How does an antibody grip a surface where acidic and hydroxyl side chains lie among small hydrophobic groups and proline-containing loops? Polar groups give up water when they are buried and need partners in return, while nonpolar patches need a matching shape. That is the problem posed by this site on the (S)-ureidoglycine aminohydrolase cupin domain-containing protein from Candidatus Aquiluna sp. IMCC13023.

Target sequence: MNLYETDVTNITEIMAGPWKAIKVVDATPGETLEFSTDGEEHGVFVIEGSFVATIPDGSTFEFKKDMSMTLASGGAASVVAGPEGFKICQVTMRVD

The binder is an antibody Fv, numbered sequentially along each of its VH and VL chains.

Starting design: VH: EVKLEESGGGLVQPGRSMKLSCVASGFPLQNYAMNWVRQSPEKGLEWIAQIFIKHFDGETYYSDSVKGRFTISRDDSKSSVYLQMKNLRSEDMGIYYCTWDRIDGSNWGQGTSVTVSS VL: DVVMTQTPLSLPVSLGDQASISCRSSQSVQRSSGTDFLHWYLQKPGQSPKLLIHRASNRASGVPDRFSGSGSGTDFTLKISRVEAEDLGVYFCSQRNHYPPTFGGGTKLELK

Predicted complex (target, then binder):
């Protein structure tokens, strides 16, 4: 599936895996995105820009172009876009 | 509950200085980039300044209309953001909001009013 | 700066009416991802602005489905399918694709 050539918004309409969503997310500088997982996992690949993720214990991690972030079920992270914003590919998968 | 409370506005003469404060509660301010936005009858809503988190060196950005006169700063230990306004002009009059943005939402304080009058 | 132009400036309505507000930008607010960085806010009397619609068509949390946004590039529309008293106030569009972020001049939704 080419995300730039389809308007499918729910991957379960065309695929039978444990998929919930695959999408491109584009953020402007300083915008935040919250991840909180229950029964799902997230995989995030950074296409452009950067962000800082903060997990509940206060630890922070910077992610830049070509890096990936993963968040297992039961995890949480707060993400803030850097001064250039970011573009990411976000994959959400069911887990049992 | 997420809450932003601005203060420090009031009446000021042209050419004078004023410092606005914004106190945050209900979220860890140190993890968020923060903005000031003002609202006036003549110009409507205007973005004024942004300050980034410490990890991004606290980088600051300003609209051209205030650059060189206004300074945004933060004190994460006090959960506060500030706007130091120098050499105030009549066009700086308005309600000043501190804000931060989520991709799917935004948080604005109630605003603090700044009146510039001779 | 990207100029955001709203029409009408004032929109008198009766409760239960449909309402439509237009926003045009002087430059495209769409990025290569296809995302339109066009947002809608409502400011009720005596309150600060609150986000209604983000990225042209996505309702913010808690926003009733009678609100819908549409458009792309430079032309955008906010529709209210059935106006209620709590919807009265001033609506602003905003773009964040170009530095600096800019706002429209507002549309006042008021009872006739």
């Amino acid at each position: 599936m080419n995300l730039y050539e389809t308007d499918v918004t729910n991957i379960t309409e065309i695929m039978a895996g444990p998929w919930k969503a695959i999408k491109v997310v584009d953020a402007t500088p300083g915008e935040t995105l919250e991840f909180s997982t229950d029964g799902e996992e997230h995989g995030v690949f950074v296409i452009e820009g950067s962000f800082v993720a903060t997990i509940p214990d206060g630890s922070t991690f910077e992610f830049k172009k070509d890096m990936s972030m993963t968040l297992a079920s039961g995890g949480a992270a707060s993400v803030v876009a850097g001064p250039e914003g970011f573009k990411i590919c976000q994959v959400t998968m069911r887990v049992d | 509950e997420v809450k932003l409370e601005e203060s420090g506005g009031g009446l000021v003469q042209p050419g004078r200085s004023m410092k606005l404060s914004c106190v945050a509660s209900g979220f860890p301010l140190q993890n968020y980039a923060m903005n000031w936005v003002r609202q006036s009858p003549e110009k409507g809503l205007e973005w004024i300044a942004q300050i980034f988190i410490k990890h991004f060196d606290g980088e600051t950005y300003y609209s051209d209309s205030v650059k060189g006169r206004f300074t945004i700063s933060r004190d994460d230990s006090k959960s506060s953001v500030y706007l130091q306004m120098k050499n105030l002009r009549s066009e700086d009059m308005g309600i000043y909001y501190c804000t931060w943005d989520r991709i799917d939402g935004s948080n604005w304080g109630q605003g603090t009013s700044v009146t510039v009058s001779s | 700066d990207v100029v955001m132009t709203q029409t009408p400036l004032s929109l008198p309505v009766s409760l239960g009416d449909q309402a439509s507000i237009s926003c045009r930008s002087s430059q495209s607010v769409q990025r290569s991802s296809g995302t339109d960085f066009l947002h809608w806010y409502l400011q009720k009397p005596g309150q600060s602005p609150k986000l209604l619609i983000h990225r042209a068509s996505n309702r913010a949390s808690g926003v009733p489905d009678r609100f819908s946004g549409s458009g792309s590039g430079t032309d955008f529309t906010l529709k209210i399918s059935r106006v209620e008293a709590e919807d009265l106030g001033v609506y602003f569009c905003s773009q964040r694709n170009h530095y600096p972020p800019t706002f429209g001049g507002g549309t006042k939704l008021e009872l006739k």

Every structure and effect on binding here is a computed estimate, presumably reasonable but never measured. Each mutant is compared with the parent sequence, the best design so far, and its replacements are carried forward only if it improves on that parent.

## VL position 32

True or false: VL Ser32 to Pro weakens predicted binding.

Result: False; predicted binding barely shifts. Proline has no hydroxyl, so the serine's hydrogen bond to target Lys87 disappears. That bond appears dispensable.

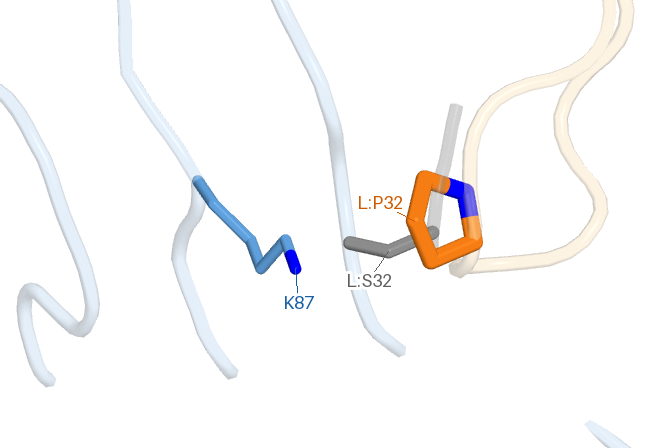
VL Ser32 to Pro beside target Lys87, with the old side chain gray, the new one orange and the target blue. Dashes in these pictures mark polar contacts in a single prediction; the description keeps to bonds found in a majority of the models.

## VH positions 33 and 55

Is the mutant with VH Ala33 to Trp and His55 to Asn predicted to bind more poorly than the parent sequence?

Result: Yes, it is modelled as a far poorer binder. Alanine touches target Gly30, whereas tryptophan also covers Pro29, Gly82 and Pro83. VH Phe52 loses part of its hold on that patch, which suggests crowding. Asparagine also gives up histidine's hydrogen bond to target Glu62, so the blame cannot be assigned to one replacement.

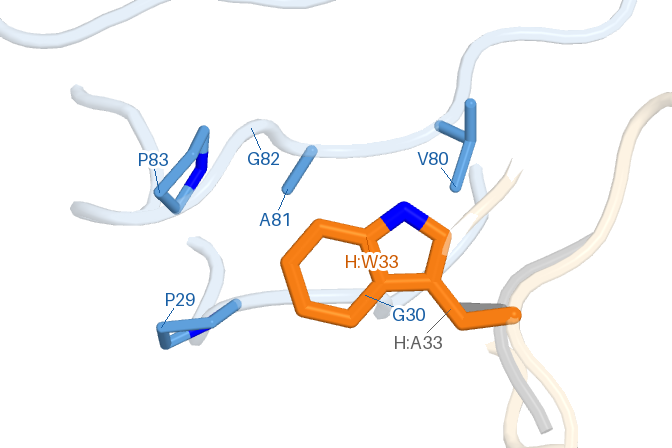
VH Ala33 to Trp, with target Pro29, Gly30, Gly82 and Pro83.

## VH position 32

Is VH Tyr32 to Ile an upgrade for predicted binding?

Result: No, it is computed to be a sideways move. Tyrosine rests on target Thr32 and hydrogen-bonds to Glu34, while isoleucine only grazes Thr32. Neither ring nor hydroxyl seems essential.

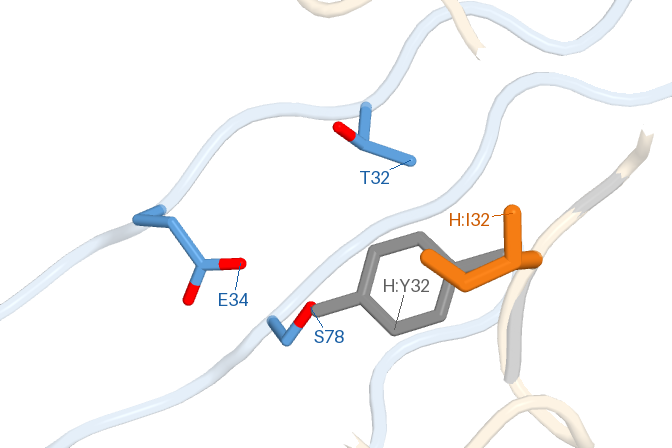
VH Tyr32 to Ile, with target Thr32, Glu34 and Ser78.

## VH 101 and VL 33

True or false: VH Asp101 to Gly with VL Ser33 to Phe weakens predicted binding.

Result: True, the modelled binding is weaker. Glycine keeps the main-chain pairing with target Thr32 but loses a further hydrogen bond to it. Phenylalanine trades serine's bond to target Asp26 for contact with Leu3, Tyr4 and Val24. Depriving a carboxylate of a partner may be costly, though neither replacement is tested alone.

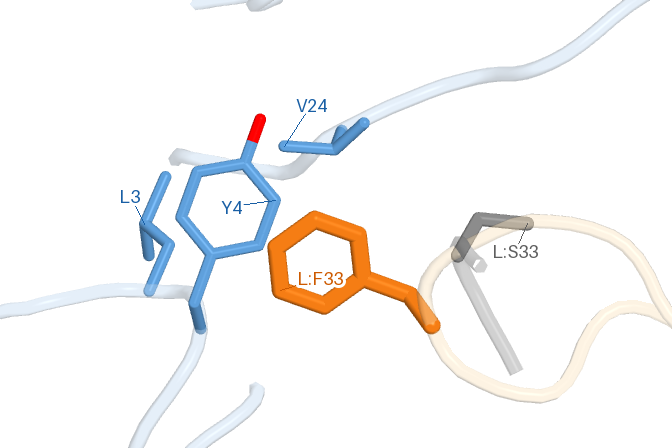
VL Ser33 to Phe near target Leu3, Tyr4 and Val24, with the old binder laid onto the new pose.

## VH position 52

Is the VH Phe52 to Gln mutant expected to be a poorer binder?

Result: Yes, it is predicted to be poorer. The phenyl ring lies against target Pro29, Gly30, Gly82 and Pro83, residues that offer a flat ring a close approach. Glutamine instead bonds to the backbone of target Ala81, apparently too little compensation.

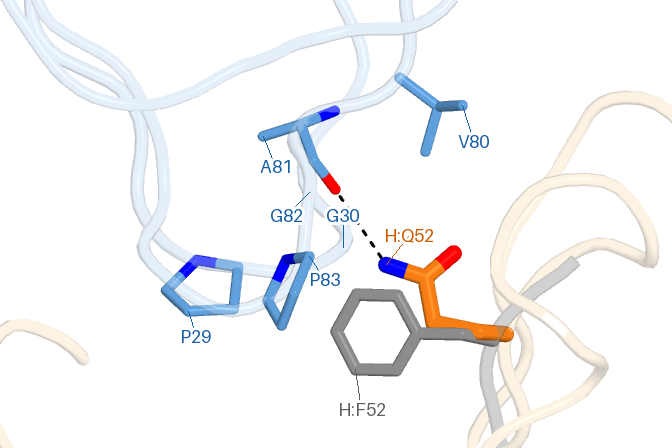
VH Phe52 to Gln, with target Pro29, Gly30 and Ala81 through Pro83.

## VH position 52 again

Is VH Phe52 to Ile a predicted upgrade over the parent sequence?

Result: No, it is a large predicted downgrade. The complex cannot be modelled reliably, so no new contacts can be read from it. Hydrophobicity alone seems insufficient to replace the ring.

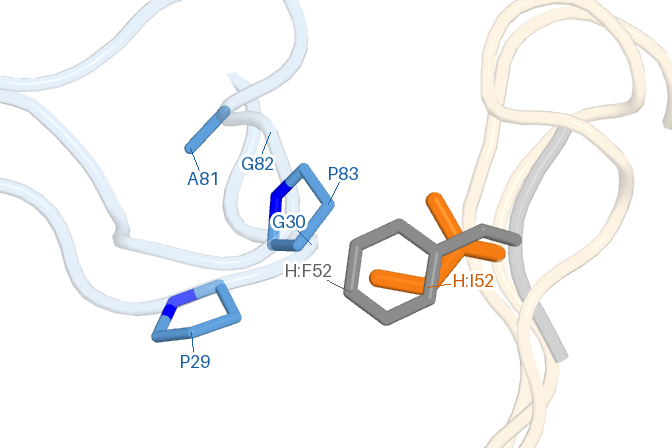
VH Phe52 to Ile, with target Pro29, Gly30, Gly82 and Pro83.

## VH positions 101 and 103

True or false: VH Asp101 to Glu with Ile103 to Leu weakens modelled binding.

Result: False; the prediction hardly moves. Both positions keep their main-chain pairing with target Thr32, which may explain the tolerance. Leucine still touches target Ala27 and Leu33 but loses Glu31 and Phe86, while VH Trp100 and Arg102 gain contacts with target Thr32.

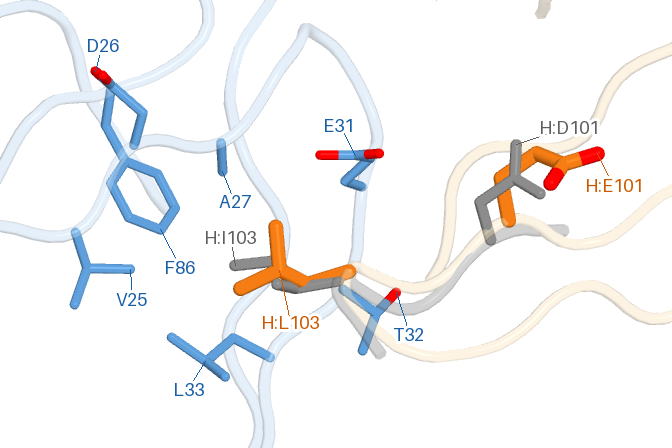
VH Ile103 to Leu and Asp101 to Glu, with target Ala27, Glu31, Thr32, Leu33 and Phe86.

## VH positions 100 and 101

Is the mutant with VH Trp100 to Ser and Asp101 to Tyr a poorer predicted binder?

Result: No, it is modelled as equivalent. The tryptophan only brushes target Thr32 in this parent, so serine has little to lose. Tyrosine preserves the backbone pairing with that threonine, again suggesting that the main chain is what counts at VH 101.

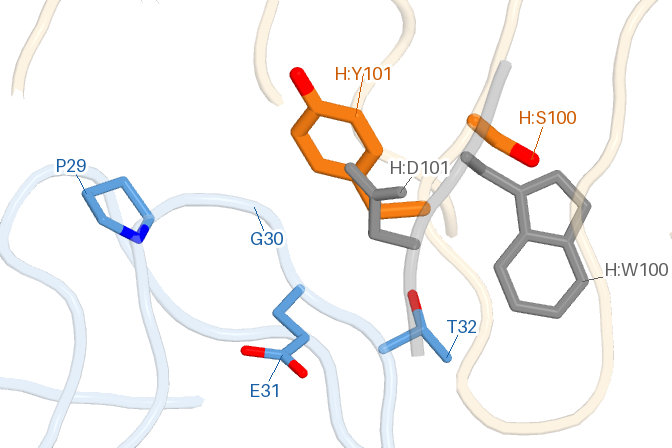
VH Asp101 to Tyr and Trp100 to Ser, with target Pro29 through Thr32.

## VH position 55

Is VH His55 to Gln an upgrade for computed binding?

Result: Yes, it is a predicted upgrade, and it joins the parent sequence. Glutamine stays against target Val52 but drops histidine's hydrogen bond to Glu62. Elsewhere VL Tyr99 gains contact with target Pro29. These changes do not clearly explain the gain.

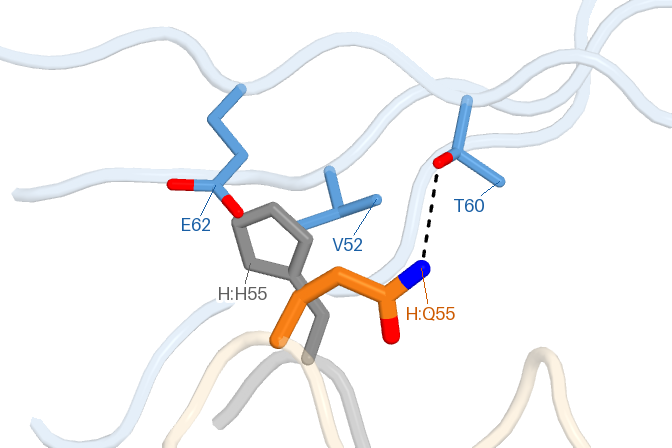
VH His55 to Gln, with target Val52, Thr60 and Glu62.

## VL positions 31 and 96

True or false: VL Arg31 to Thr with Arg96 to His weakens predicted binding.

Result: False, predicted binding strengthens, and both replacements are kept. VL Arg31 leans on target Asp26 and Thr28, whereas threonine hydrogen-bonds to Asp26. Histidine gives up the salt bridge from VL Arg96 to target Glu31 and only skims Thr28. Shorter side chains may fit more easily here, even beside acids, but their separate effects are unknown.

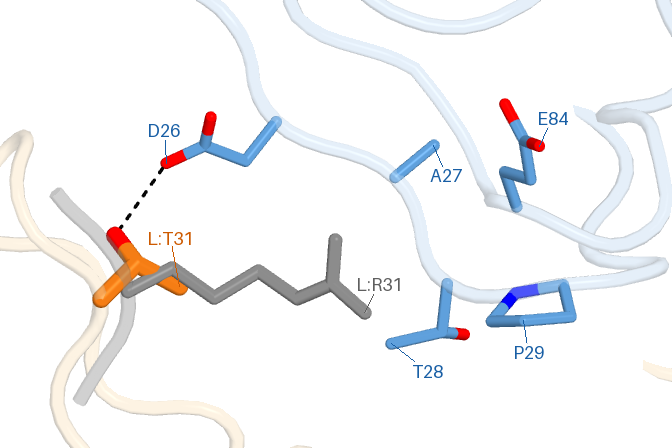
VL Arg31 to Thr, with target Asp26 through Pro29.

## VH 52 and VL 33

Is the mutant with VH Phe52 to Trp and VL Ser33 to Asp expected to bind more poorly?

Result: Yes, it is predicted to bind much more poorly. Tryptophan covers the same residues as phenylalanine, but VH Ala33 and Gln50 lose their contacts with that patch. Aspartate forms a salt bridge with target Lys87, yet puts a negative charge beside Asp26, where serine offers a hydrogen bond. Bulk, repulsion or both could be responsible.

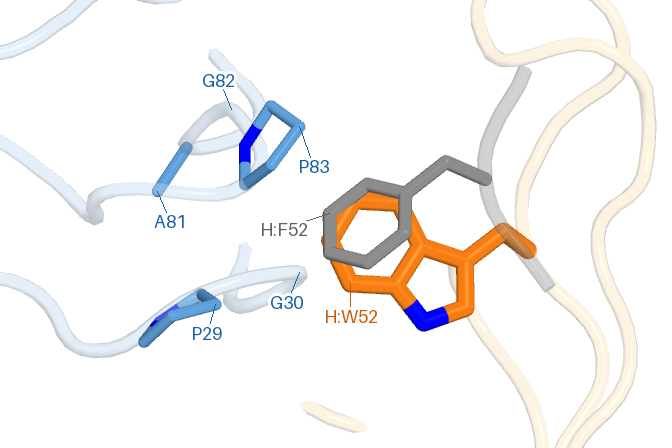
VH Phe52 to Trp, with target Pro29, Gly30, Gly82 and Pro83.

## VH position 31

Is VH Asn31 to Tyr an upgrade for modelled binding?

Result: No, the prediction is a sideways move. Tyrosine keeps the contact with target Thr54, reaches Thr60 and bonds to the backbone of Gly58. The added contacts may only repay the cost of shedding water.

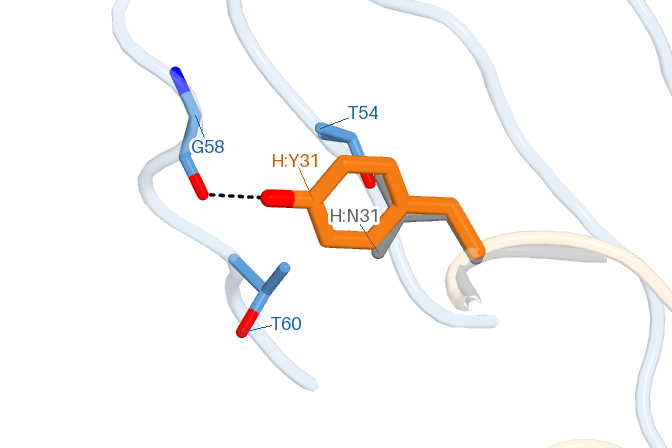
VH Asn31 to Tyr, with target Thr54, Gly58 and Thr60.

## VL position 31

True or false: VL Thr31 to Ala weakens computed binding.

Result: False; computed binding is about the same. Alanine loses the hydrogen bond to target Asp26 and scarcely reaches it. The earlier gain from replacing the two arginines therefore probably does not rest on that bond.

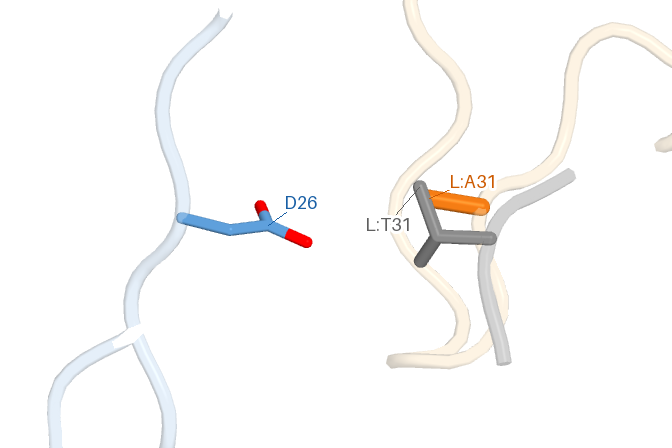
VL Thr31 to Ala, with target Asp26.

## VH 32 and VL 37

Is the mutant with VH Tyr32 to Ser and VL Phe37 to Ile a poorer predicted binder?

Result: No, it is modelled as a better binder and becomes the parent sequence. Serine abandons tyrosine's contacts with target Thr32 and Ser78. Isoleucine keeps target Thr28 but releases Asp26 and Ala27. Meanwhile VH Ile103 gains target Ala27 and Glu31, and VH Ile53 gains target Val80. Removing the two rings together may let other residues settle closer.

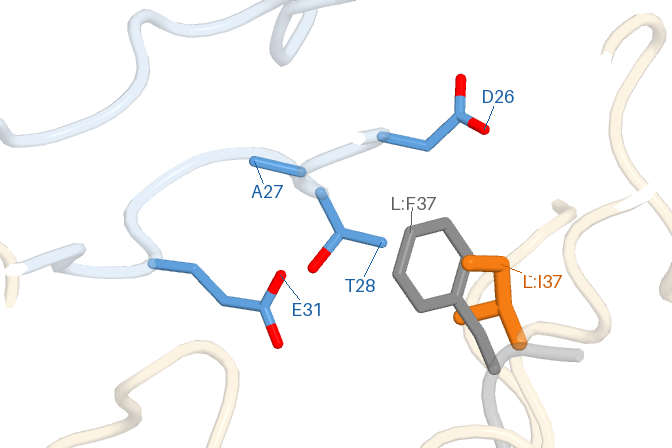
VL Phe37 to Ile, with target Asp26, Ala27, Thr28 and Glu31.

## VH 100 and VL 31

Is VH Trp100 to Asn with VL Thr31 to Asn a predicted upgrade?

Result: No, it is a computed downgrade. In this parent the tryptophan both touches and hydrogen-bonds to target Thr32, and asparagine makes no lasting contact. VL Asn31 still bonds to target Asp26 but no longer nestles against it. A new salt bridge from VH Arg102 to target Glu34 apparently fails to offset the combined losses.

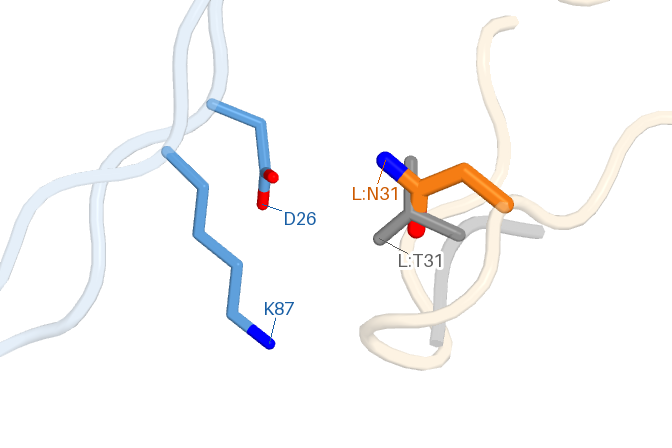
VL Thr31 to Asn, with target Asp26 and Lys87.

## VH positions 52 and 103

True or false: VH Phe52 to His with Ile103 to Pro weakens predicted binding.

Result: True, predicted binding is far weaker. Histidine loses target Pro29, although it bonds to the backbone of Ala81. Proline, which has no amide hydrogen, loses isoleucine's main-chain bond to target Thr32 and most of its packing. Either replacement could do the damage.

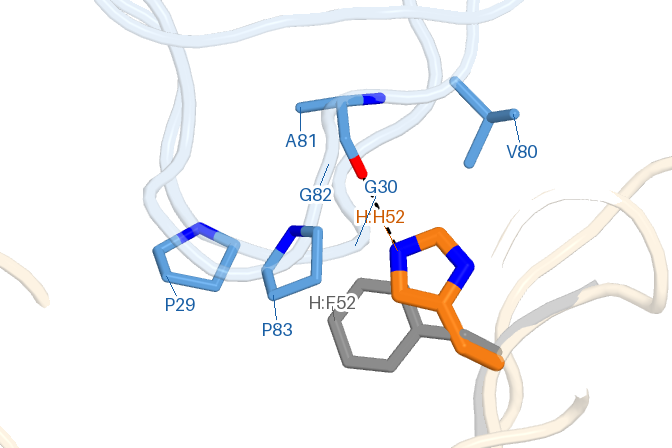
VH Phe52 to His, with target Pro29, Gly30 and Ala81 through Pro83.

## What does this target want?

The best design carries VH Tyr32 to Ser and His55 to Gln, with VL Arg31 to Thr, Phe37 to Ile and Arg96 to His. It is predicted to bind far better than the starting design, and its interface is modelled with confidence.

Final design: VH: EVKLEESGGGLVQPGRSMKLSCVASGFPLQNSAMNWVRQSPEKGLEWIAQIFIKQFDGETYYSDSVKGRFTISRDDSKSSVYLQMKNLRSEDMGIYYCTWDRIDGSNWGQGTSVTVSS VL: DVVMTQTPLSLPVSLGDQASISCRSSQSVQTSSGTDILHWYLQKPGQSPKLLIHRASNRASGVPDRFSGSGSGTDFTLKISRVEAEDLGVYFCSQHNHYPPTFGGGTKLELK

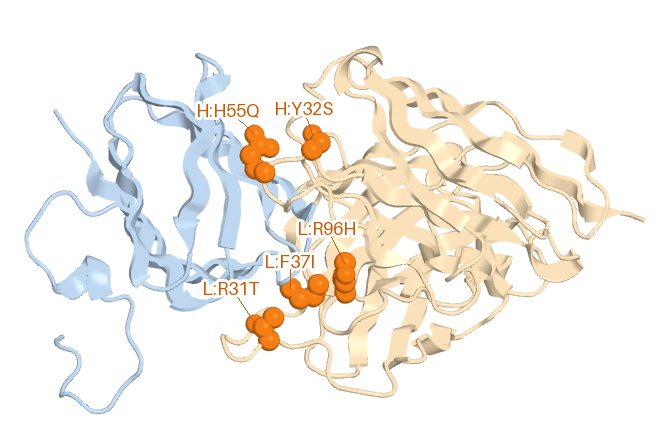
The final complex, with the target pale blue, the binder pale orange and the replaced side chains as orange spheres.

The predictions favor phenylalanine at VH 52, against the target's proline and glycine patch, with hydrophobic VH Ile53 and Phe56 covering target Val52. They favor a VH backbone at 101 and 103 that can pair with target Thr32. The side chain can vary at 101, isoleucine or leucine serves at 103, and VH Trp100 looks worth keeping once it engages that threonine.

Around target Asp26, the favored design offers small hydroxyl groups, including VL Ser33, although alanine suffices at VL 31. VL Arg55 supplies the salt bridge to target Glu31. The predictions also prefer glutamine to histidine at VH 55, and smaller residues at VL 31 with 96 and at VH 32 with VL 37, as pairs.

They disfavor replacing VH Phe52. With less certainty, because the evidence comes from double mutants, they also disfavor bulk at VH 33, an aromatic or acidic residue at VL 33, and proline at VH 103.